Designing a minibinder against a Rhizobium polysaccharide inhibition protein

How can a small helical protein cover a largely nonpolar surface while also accommodating its backbone groups and charged side chains? That is the problem posed by this site on the polysaccharide inhibition protein from Rhizobium, where strands, loops and helices meet.

Target sequence: MAQDHLHSTLKSAYCRALSLSRVDGQVAFAPAKSSWARALFKKLEGKDMENFVYLLESESAIFRAAELPDRNSIASISGLIGSDLIQMIRFDDMHSLFVGEEALRAGLTAFTIFDGYPIPLAGKIALLGGDGSKPYRSPSIMMTEAARRFKCCRPVLDPVFVPMDRVVNKGLIVAGALESLQVRIDRRSPVLL

The binder has 63 residues, with two helices joined by a loop.

Starting sequence: MSKKEKKELRKKLQKLFRKAYEENFAPPLSSLSSSSPLYKRLTKFYDKGSNKLISKFMKKEGL

All structures and outcomes here are computed rather than measured, with each effect judged by comparing predicted interfaces. Every round mutates the best design so far and is compared with it. Mutations always refer to the binder.

Round 1. What does L9→D, in the first helix, do to the starting design? Result: Predicted binding is reduced. The binder's L9 rests against target L178, whereas the aspartate variant cannot be placed reliably. A carboxylate is probably a poor partner for leucine, because it would give up water without gaining a polar contact. L9 stays.

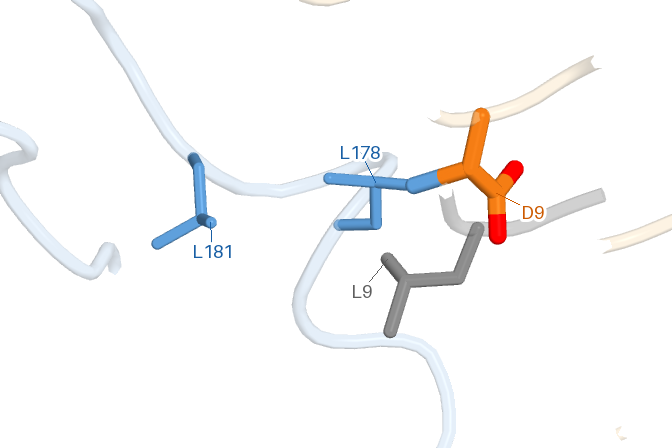
L9→D beside target L178 and L181, with the old side chain in gray, the new one in orange and target residues in blue. The close-ups each come from a single predicted structure, whose polar contacts are dashed; some don't hold up in repeat predictions, and the text doesn't count them.

Round 2. How does F57→Y, in the second helix, fare? Result: Predicted binding is essentially unchanged. Both rings lie against target L157 and L181, suggesting that the ring does the work and the added hydroxyl is merely tolerated. F57 is retained.

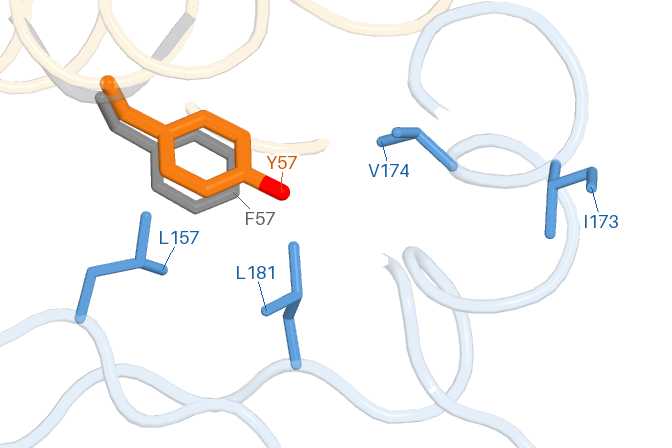
F57→Y with target L157, I173, V174 and L181.

Round 3. What follows from F17→W + F45→Y + G49→Q, which enlarges side chains in both helices? Result: The variant is expected to be a much weaker binder and is set aside. Originally, F17 covers target P155 and V183, F45 meets target L104, R105 and L108, and G49 just grazes target G107 to T109. The variant's placement is uncertain. Added bulk may crowd the interface, but no single mutation can be blamed.

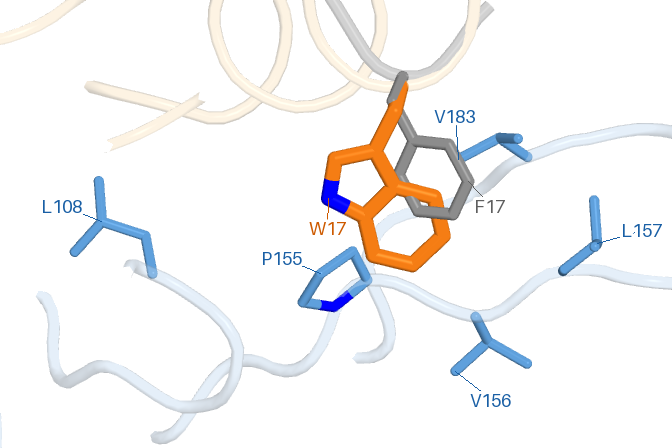
F17→W, with the variant laid onto the earlier design's pose, among target L108, P155, V156, L157 and V183.

Round 4. What is the effect of K12→E, a charge reversal in the first helix? Result: It reduces predicted binding, so K12 remains. The lysine only brushes target E179, and the variant has no dependable modelled position. Repulsion between the two glutamates is plausible, although such a marginal contact is thin evidence.

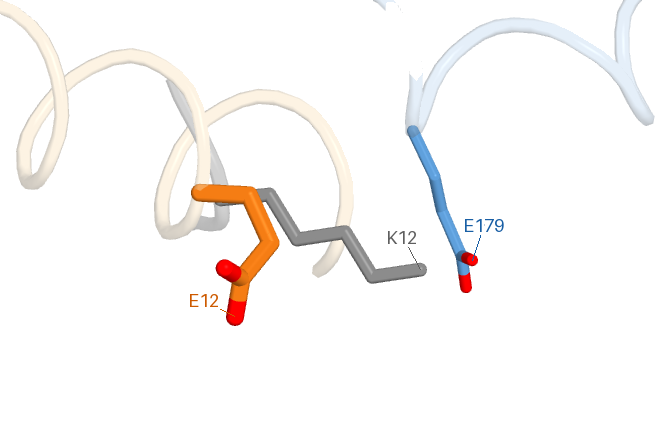
K12→E near target E179, with the variant superimposed on the earlier design's pose.

Round 5. How does the design respond to L9→V + F57→K? Result: A weaker binder is expected, and neither mutation is kept. L9 normally reaches target L178, and F57 covers target L157 and L181; the new contacts cannot be assigned with confidence. Valine may be too short, or lysine's charge unwelcome among leucines, or both.

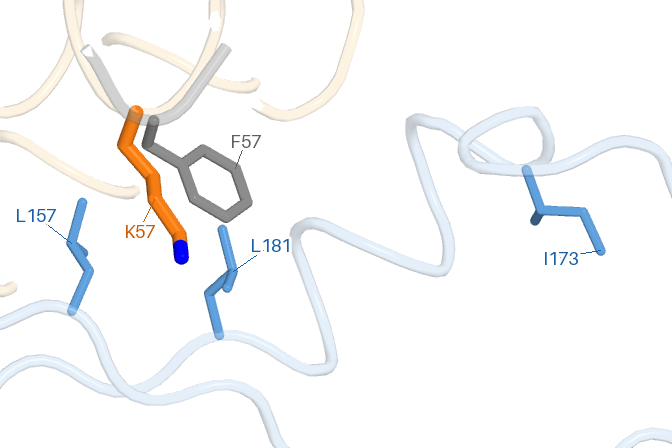
F57→K with target L157, I173 and L181.

Round 6. What about L16→W + K52→V, one in each helix? Result: Predicted binding is greatly reduced, and the starting design stands. L16 sits against target V183, while K52 touches target T109 and hydrogen-bonds to the backbone of target A106. No trustworthy arrangement emerges for the variant. Tryptophan may be too bulky here, and valine's side chain cannot donate a hydrogen bond, but these possible costs are not separated.

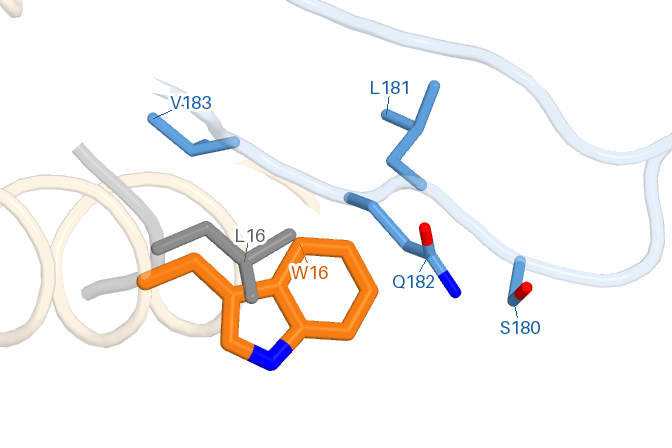
L16→W beside target S180, L181, Q182 and V183.

Round 7. What happens with N24→A, near the end of the first helix? Result: Predicted binding is improved. Asparagine contacts target I185 and hydrogen-bonds to target R187; alanine keeps only the I185 contact. The backbone hydrogen bond between binder F45 and target L108 also disappears. These losses do not explain the gain, which may reflect alanine's greater preference for helices. A24 is carried forward.

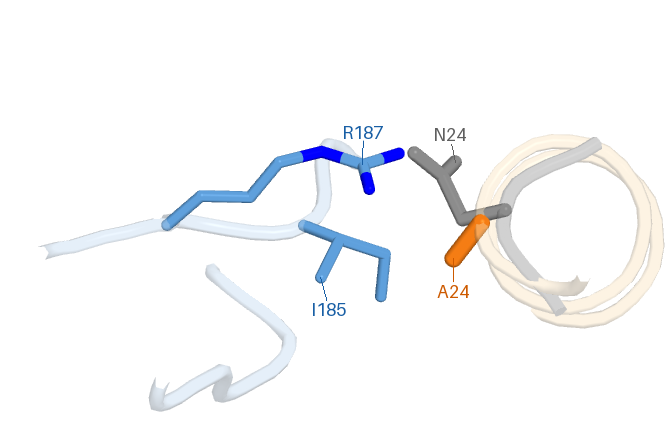
N24→A with target I185 and R187.

Round 8. How does E23→D + K52→T + L53→P compare with the A24 design? Result: It is expected to be a far weaker binder and is dropped. Beforehand, E23 lightly touches target R187, K52 bonds to the backbone of target A106, and L53 rests on target T109 and P155. Afterwards, the binding geometry is unresolved. Proline lacks a backbone NH and could disrupt the second helix, though the other mutations may contribute.

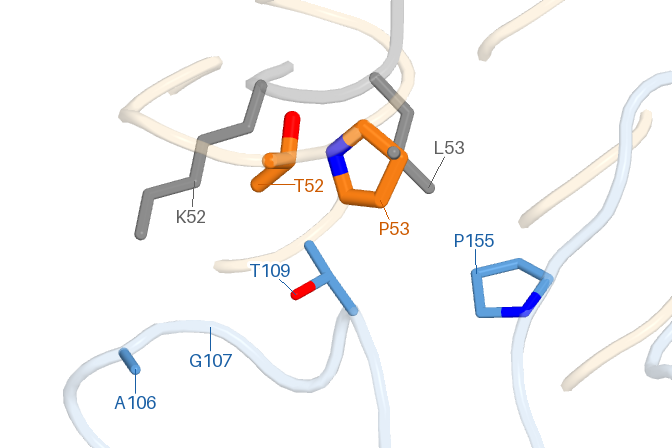
L53→P and K52→T, with the variant laid onto the earlier design's pose, near target A106, G107, T109 and P155.

Round 9. What does E61→M do at the far end of the second helix? Result: It leaves predicted binding about the same. Glutamate has no consistent target partner in this design, and methionine only skims target K170 and I173, probably burying too little surface to matter. E61 stays.

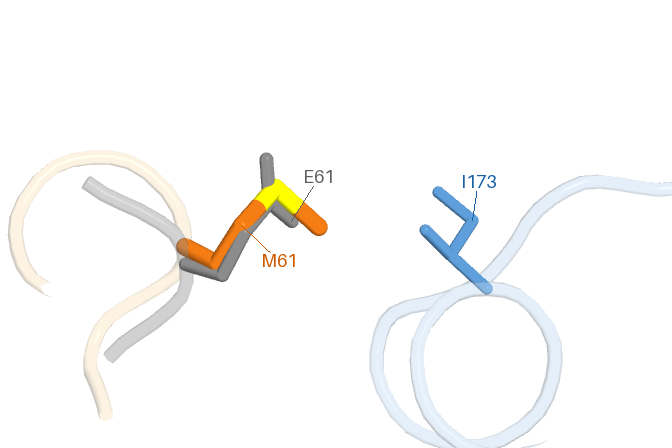
E61→M beside target I173.

Round 10. What comes of Y46→W + L53→I, both in the second helix? Result: The variant is expected to be a stronger binder and becomes the best design so far. W46 keeps tyrosine's contact with target L108, and I53 keeps leucine's with target T109 and P155. Elsewhere, binder F17 gains target V156, binder F45 recovers its backbone hydrogen bond, and binder A20 loses target V183. The larger ring or the altered branching may fit more snugly, but neither is tested alone.

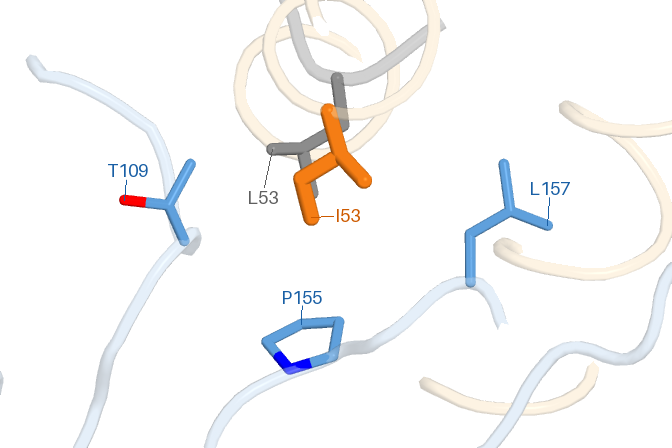
L53→I with target T109, P155 and L157.

Round 11. How does the first helix respond to F17→V + A20→L + F25→W? Result: Predicted binding falls sharply, and the set is discarded. F17 spans target P155, V156, L157 and V183, A20 meets target I185, and F25 contacts target L108, F111, I113 and P120. The variant cannot be positioned with confidence. Valine could leave a hollow, while leucine and tryptophan could overfill their spaces.

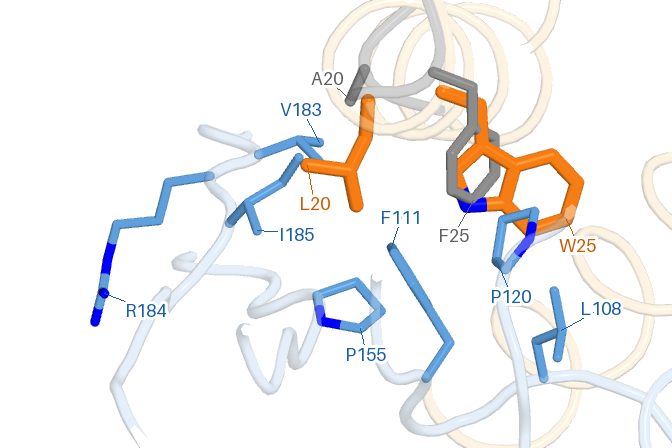
F25→W and A20→L among target residues including L108, F111, P120, V183 and I185.

Round 12. What does A24→D, adding a negative charge to the first helix, do? Result: Predicted binding is improved, and D24 is adopted. Aspartate retains alanine's contact with target I185 and adds a salt bridge to target R187. This charge pairing, which neither alanine nor asparagine offers, is the likely benefit. Other contacts shift too: binder F25 gains target I185, binder W46 gains target P155, and binder Y21 loses its hydrogen bond to the backbone of target L108.

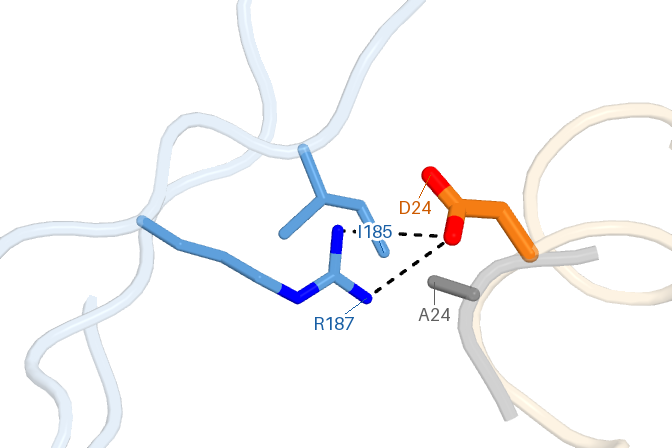
A24→D near target I185 and R187, with the old binder laid onto the new pose.

Round 13. What is the outcome of L9→K + W46→F + I53→P? Result: A much weaker binder is expected, so the D24 design stands. L9 contacts target L178, W46 reaches target L108, P155 and I185, and I53 lies on target T109 and P155. Where their replacements sit is unclear. Proline is again a suspect, as in round 8, but the new charge and smaller ring could also spoil nonpolar packing.

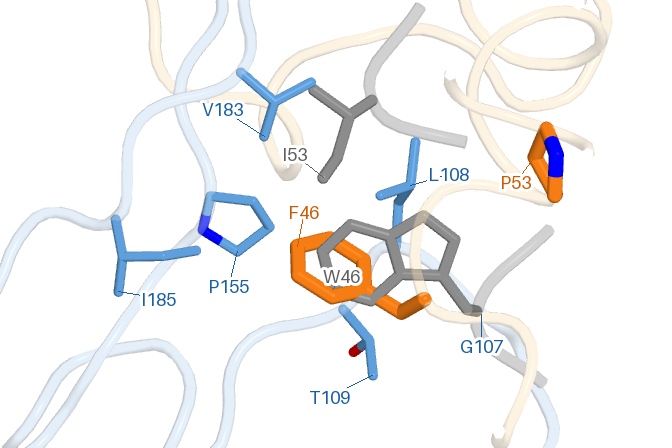
W46→F and I53→P among target residues including L108, T109, P155 and I185.

Round 14. How does F25→V + L38→K + F45→A, spanning both helices, fare? Result: Together they improve predicted binding, and all are carried forward. V25 keeps target F111 and I185 but gives up L108 and P120. Where L38 lay against target I119, K38 only grazes it and target Y117. A45 loses target R105 but retains target L104 and L108, including the backbone hydrogen bond. Meanwhile, the binder's loop settles against the target, with P27 and S31 on target P118 and L32 on target I119. Removing bulky rings may permit this closer fit, though no mutation can be credited individually.

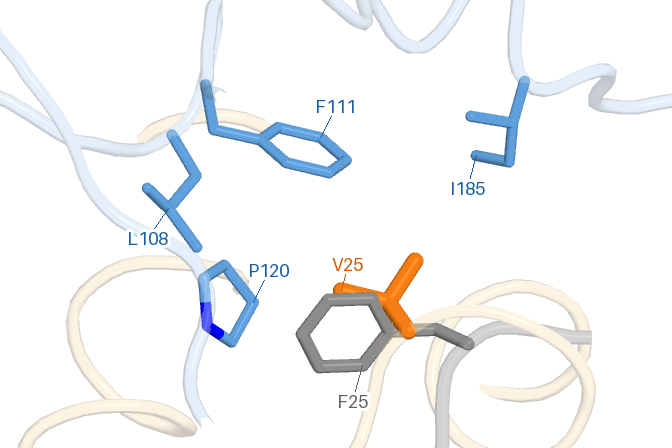
F25→V with target L108, F111, P120 and I185.

Round 15. What does F17→L + F57→L + L63→A do, altering both helices and the tail? Result: Predicted binding is greatly reduced, and none is kept. L17 holds target L157 and V183 but loses P155, while L57 holds target L157 but loses L181. A63 lacks leucine's faint contact with target I173. Binder L13 gains target L181, but binder L9 leaves target L178. Leucines probably cover the strands less fully than the rings do, although the mutations are not separated.

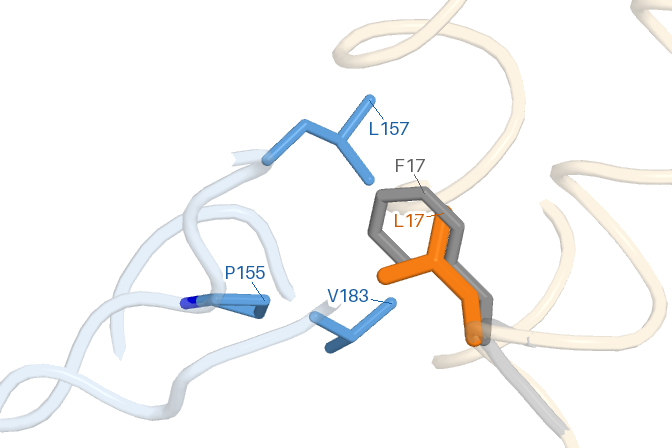
F17→L with target P155, L157 and V183.

The best design overall comes from round 14 and is expected to be a much stronger binder than the start. It carries N24→D + F25→V + L38→K + F45→A + Y46→W + L53→I.

Final sequence: MSKKEKKELRKKLQKLFRKAYEEDVAPPLSSLSSSSPKYKRLTKAWDKGSNKIISKFMKKEGL

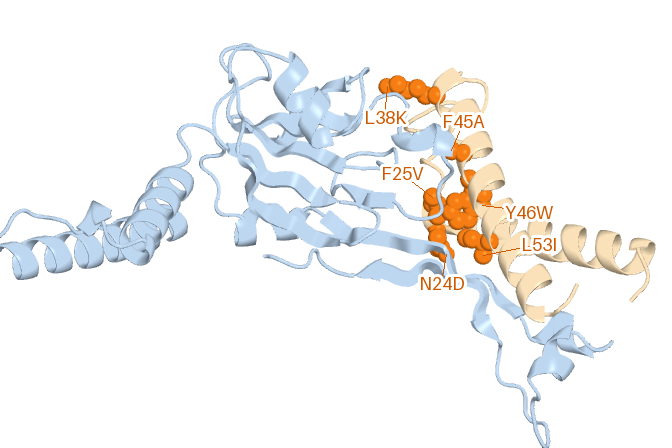
The whole final complex, with the target in pale blue, the binder in pale orange and side chains that differ from the start as orange spheres.

What does this target want from a binder? The predictions favor a nonpolar face with well-placed bulk: aromatic rings at binder positions 17 and 57 over target P155, L157, L181 and V183, and leucine at 9 against target L178. Tyrosine serves about as well as phenylalanine at 57. Binder W46 and I53 are favored as a pair near target L108, T109 and P155. The smaller V25 and A45 are favored together with K38, in a design whose loop rests on target P118 and I119.

Around that face, the predictions favor aspartate at binder position 24, near target R187. The best design also keeps lysines at 48 and 52, which hydrogen-bond to the target backbone at R105 and A106. The predictions argue against acidic residues at binder positions 9 and 12. On the less direct evidence of combined mutations, they also discourage proline at 53, non-aromatic residues at 17 and 57, and extra bulk at 16, 17, 20, 25 and 49.